The target is a YwqK family antitoxin from a Flavobacteriales bacterium, possibly just one domain of it. The site is a face of beta strands, rich in aromatic side chains and bordered by charged and polar residues.

Target sequence: MKTIAQQINWDFKANGRLEIKDKNGNQIYTEGSSGYWEKWKCNSQGKVIYHEYSDGFWTKSEYDSNGNEIYWENSEGFWVKREYDSQGNRIYYEFSDGKIIDNRPKSCEDKEIEIDGVKYKLTKV

The starting binder is a nanobody: QVQLQESGGGLVQPGGSLRLSCAASGSVDSSSIFGWYRQDPGKGRELVALIYPAGSTRYAGSVKGRFTISRDNAKNTVYLEMSSLKPEDTAVYYCNAFVFPPGVPAQQFWGQGTQVTVSS

Numbering runs sequentially along each chain, not by an antibody scheme. All structures and binding effects here are computed rather than measured, so they may be mistaken. Each variant is built on, and compared with, the best design so far.

At the start, the binder's CDR3 reaches across the target's Trp72, Val80 and Arg82, CDR2 lies near Phe78 and Asp97, and CDR1 meets Tyr93, Phe95 and Lys99.

F100W, in CDR3, is predicted to bind more weakly. The binder's Phe100 rests against the target's Trp72, Val80, Arg82 and Tyr93. Tryptophan keeps the first three but trades Tyr93 for Phe95, while the binder's Phe98 loses the target's Phe57 and Thr59. The larger ring may push the loop out of register.

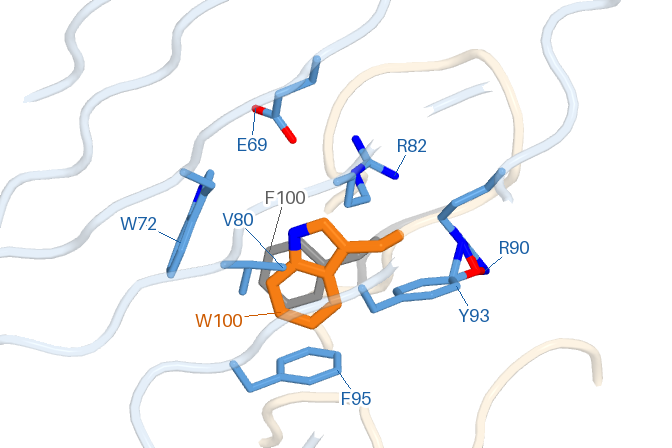
F100W, with the old side chain in gray, the new one in orange and target residues, including Trp72, Val80 and Arg82, in blue. Only one of the repeated predictions is pictured each time, with dashes for its possible hydrogen bonds; the text goes by what most predictions agree on, which may be fewer bonds.

With I33L+F100V+V104I, predicted affinity falls sharply. No reliable bound arrangement emerges. Originally, Ile33 in CDR1 touches the target's Trp72 and Phe78, and the backbone of Val104 in CDR3 hydrogen-bonds to the target's Arg82. Losing the ring at 100 is a plausible cause, but the three replacements cannot be separated.

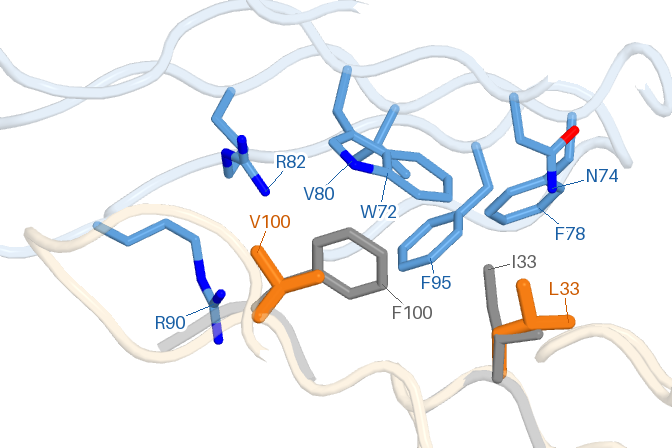
F100V and I33L near the target's Trp72, Phe78 and Val80.

Y52E+F100L+A106E is predicted to be severely damaging. The model cannot place it with confidence. Besides removing the same ring, it puts acids at CDR2's Tyr52, which contacts the target's Asn74 and Phe78, and CDR3's Ala106, which contacts the target's Glu69 and Trp72. Repulsion from Glu69 could contribute.

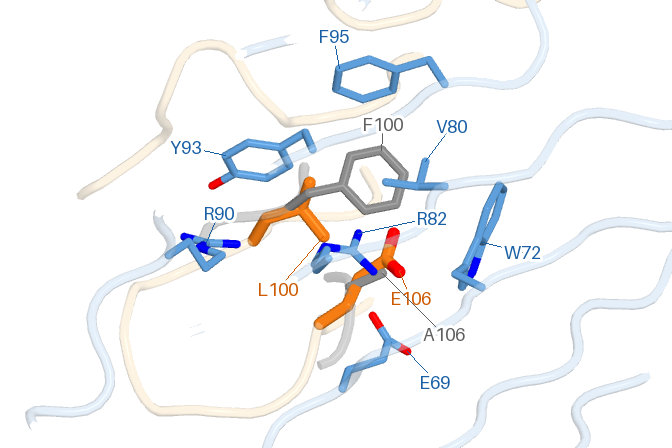
F100L and A106E beside the target's Glu69, Trp72 and Arg82.

A54L, in CDR2, is predicted to bind more tightly. Alanine touches only the target's Asp97. Leucine keeps that contact and its backbone hydrogen bond, and extends to Gly98 and Lys99, probably covering the nonpolar stretch of the lysine side chain. This replacement is carried forward.

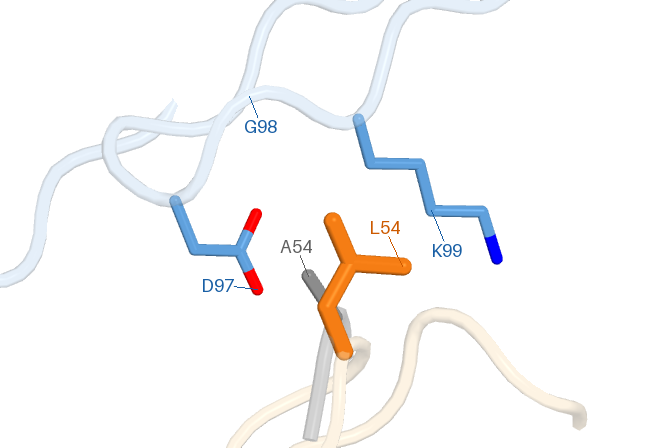
A54L alongside the target's Asp97, Gly98 and Lys99.

For F100Y, predicted binding is greatly reduced. In the best design so far, the phenyl ring lies against the target's Trp72, Val80 and Phe95; with tyrosine, there is no dependable model of the complex. The only addition is a hydroxyl, suggesting that this spot lacks either room or a polar partner for it.

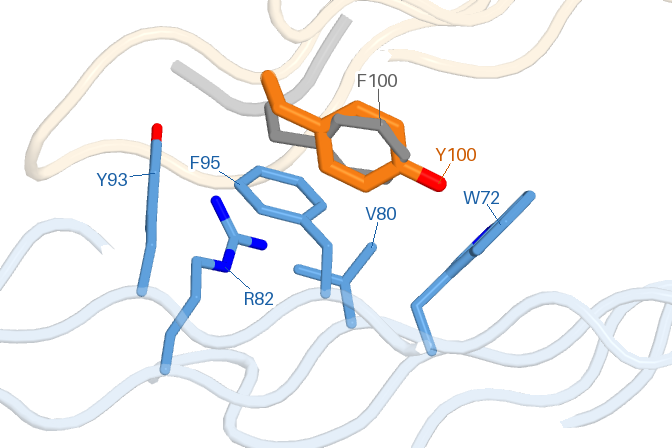
F100Y laid onto the earlier design's pose, with the target's Trp72, Val80 and Phe95.

A106L lowers predicted affinity. Like alanine, leucine at this CDR3 position touches the target's Trp72 and makes a backbone hydrogen bond to Glu69, so the extra bulk finds no new partner. Polar contacts elsewhere are both gained and lost, and they do not clearly explain the decline.

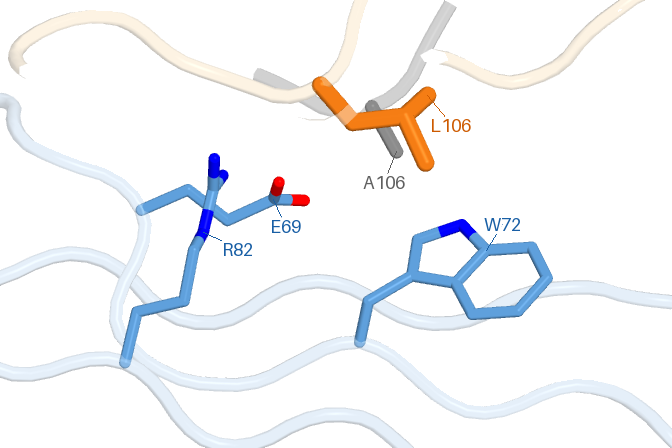
A106L next to the target's Glu69, Trp72 and Arg82.

L50V+P53N+F98L is predicted to bind far more weakly. Its placement on the target is unresolved. In CDR2, Leu50 only grazes the target and Pro53 touches the target's Phe78, while Phe98 in CDR3 spans the target's Phe57, Thr59 and Trp72. Giving up that aromatic packing may be costly, though no replacement here is tested alone.

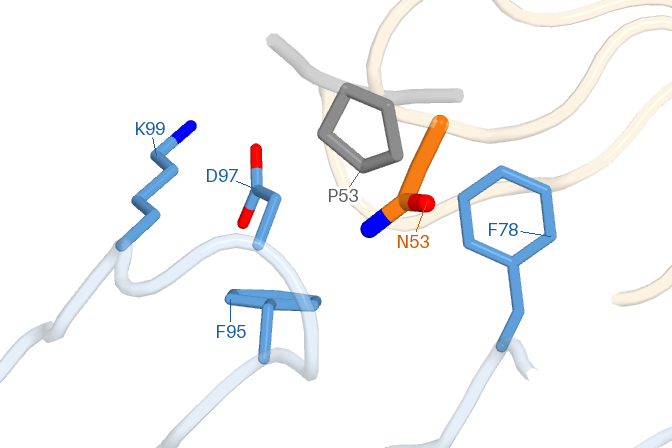
P53N near the target's Phe78, Phe95, Asp97 and Lys99.

Predicted affinity rises with Y52G. This CDR2 tyrosine hydrogen-bonds to the target's Asn74 and leans on Phe78, whereas glycine makes hardly any contact. CDR1 rearranges, however: Ser31 exchanges contact with the target's Phe95 for packing and a backbone hydrogen bond with Tyr93, and Ile33 reaches Phe95. Removing the ring may let neighboring residues settle better. Gly52 is kept alongside Leu54.

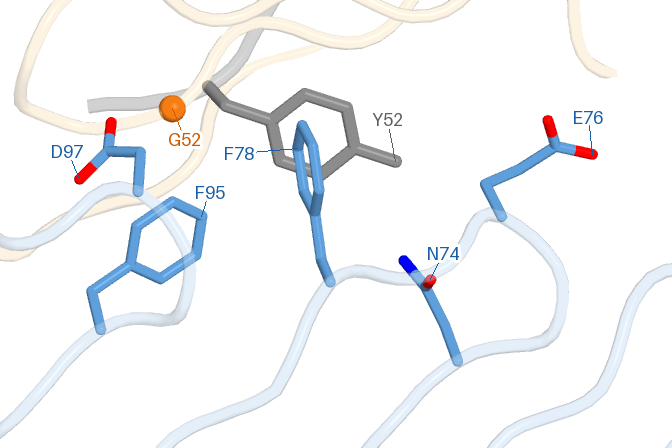
Y52G with the target's Asn74, Phe78, Phe95 and Asp97.

G103Y leaves predicted binding essentially unchanged. The CDR3 glycine makes a backbone-to-backbone hydrogen bond with the target's Gly88. Tyrosine merely brushes Gly88 and Asn89, and the binder's Pro102 loses contact with the target's Arg90. The position seems peripheral, and glycine stays.

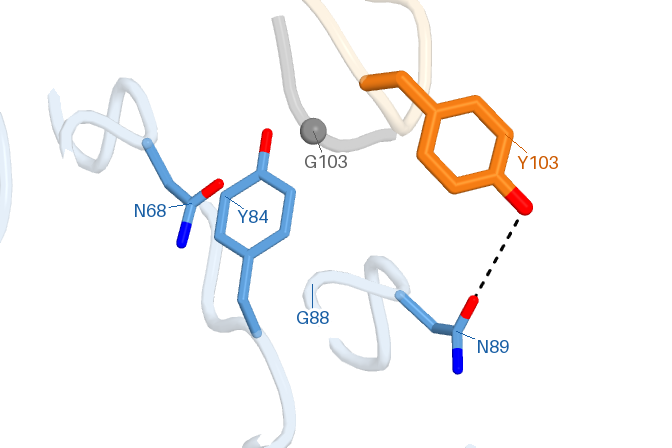
G103Y near the target's Gly88 and Asn89.

S56T, in CDR2, is predicted to be tolerated, without a gain. Serine and threonine both touch and hydrogen-bond to the target's Asp97. The shared hydroxyl probably does the work, with the methyl adding little. Serine is retained.

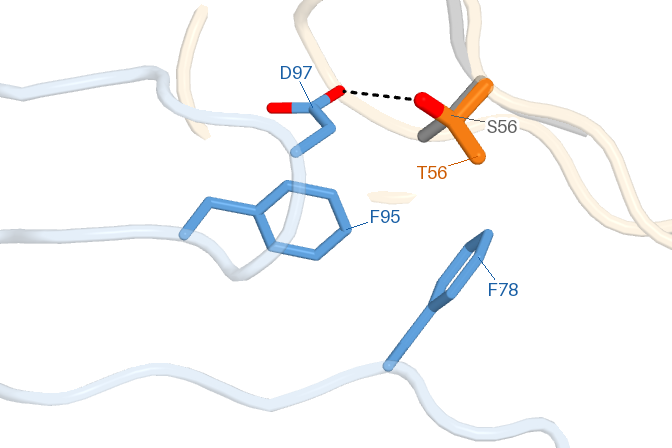
S56T beside the target's Asp97, Phe78 and Phe95.

With S31K, predicted binding is reduced. Serine at this CDR1 position contacts the target's Tyr93. Lysine stretches across Tyr93, Phe95 and Ile101, but loses the backbone hydrogen bond and brings a positive charge close to the target's Arg90. The binder's Ser30 also loses its hydrogen bond to the target's Lys99. Repulsion likely outweighs the added packing.

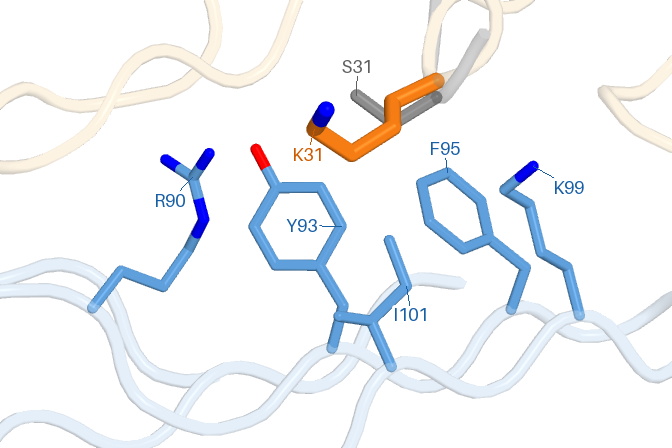
S31K among the target's Arg90, Tyr93, Phe95 and Ile101.

S31N+P53T+R58W is predicted to be advantageous. The binder's Asn31 touches the target's Tyr93 and Phe95 and hydrogen-bonds to Lys99, without adding charge. In CDR2, Thr53 keeps proline's contacts with the target's Phe95 and Lys99 and adds hydrogen bonds to Asp97, plausibly because it has the backbone NH and hydroxyl that proline lacks. Trp58, like the arginine it replaces, lies against the target's Glu76 and Phe78 and hydrogen-bonds to Glu76. All three are carried forward, and the credit belongs to the set.

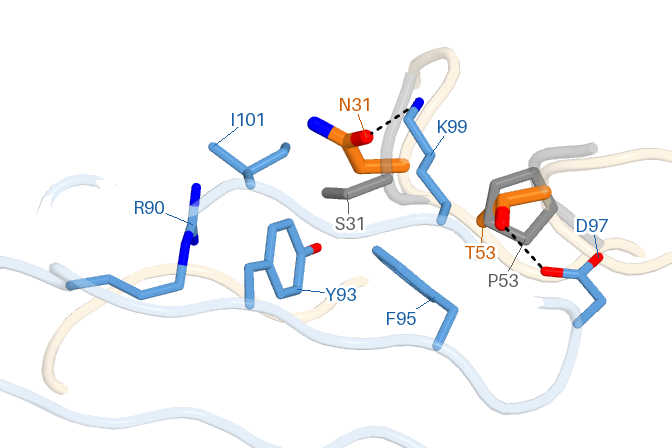
P53T and S31N with the target's Tyr93, Phe95, Asp97 and Lys99.

G52Y+L54A+F100Y brings a steep fall in predicted affinity. No trustworthy complex is obtained. It restores the bulk at 52, shortens the side chain that reaches the target's Gly98 and Lys99, and adds the hydroxyl at 100. Earlier single replacements argue against each choice.

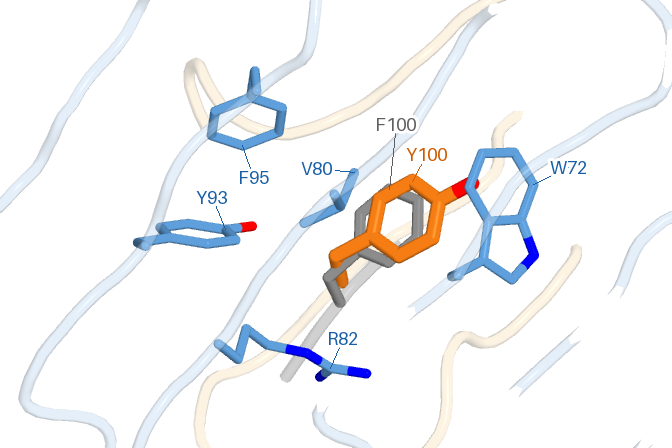
F100Y superimposed on the earlier design's pose, with the target's Trp72, Val80 and Arg82.

F100G is predicted to bind much more weakly. Deleting the ring removes what rested against the target's Trp72, Val80, Arg82 and Tyr93, and the binder can no longer be positioned reliably. As a lone replacement, it suggests that this side chain anchors CDR3, although glycine may also loosen the loop.

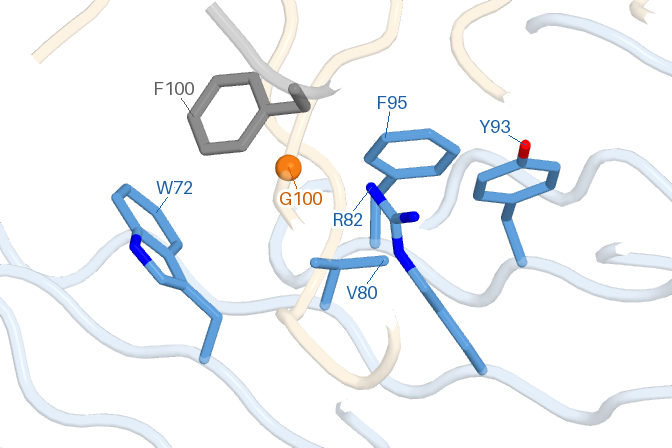
F100G facing the target's Trp72, Val80, Arg82 and Tyr93.

For G52L+L54I+F100Y, predicted binding drops heavily. Its bound arrangement is uncertain. Leucine adds bulk near the target's Phe78, and isoleucine changes the branching beside the target's Asp97 and Lys99. Since F100Y is severely damaging in prediction by itself, little can be concluded about the other two.

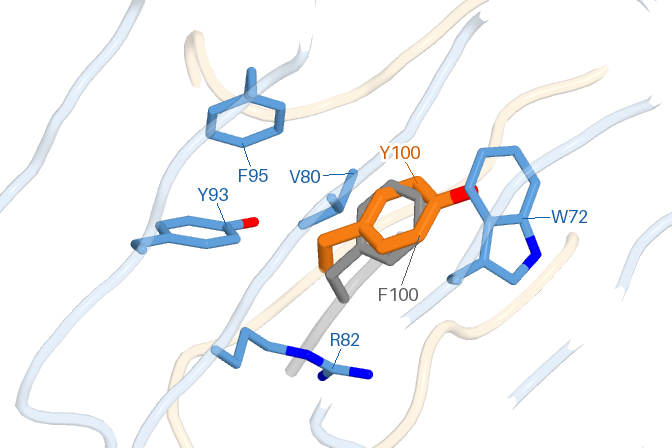
F100Y overlaid on the earlier design's pose, near the target's Trp72, Val80 and Tyr93.

The best design overall carries S31N+Y52G+P53T+A54L+R58W. It is predicted to bind far more tightly than the start, with moderate confidence in the modelled interface.

Final sequence: QVQLQESGGGLVQPGGSLRLSCAASGSVDSNSIFGWYRQDPGKGRELVALIGTLGSTWYAGSVKGRFTISRDNAKNTVYLEMSSLKPEDTAVYYCNAFVFPPGVPAQQFWGQGTQVTVSS

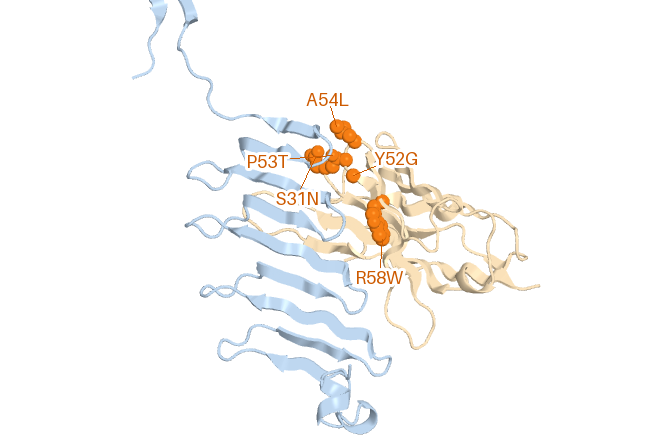
The final complex, with the target in pale blue, the binder in pale orange and side chains that differ from the start as orange spheres.

For this target, the predictions favor keeping the CDR3 core and tuning the loops around it. Binder position 100 wants phenylalanine against the target's Trp72, Val80, Arg82 and Tyr93, since every variant replacing it fares worse. Phe98 and Ile33 also cover the aromatic face, though neither is tested alone, and the CDR3 backbone hydrogen-bonds to the target's Arg82 and Glu69.

In CDR2, the predictions favor glycine at 52 and leucine at 54, with a small hydroxyl side chain at 56 facing the target's Asp97. Thr53, Trp58 and the neutral, polar Asn31 in CDR1 are supported as a group. They argue against positive charge at 31 near the target's Arg90, extra bulk at 52 or 106, and even one added hydroxyl on the ring at 100.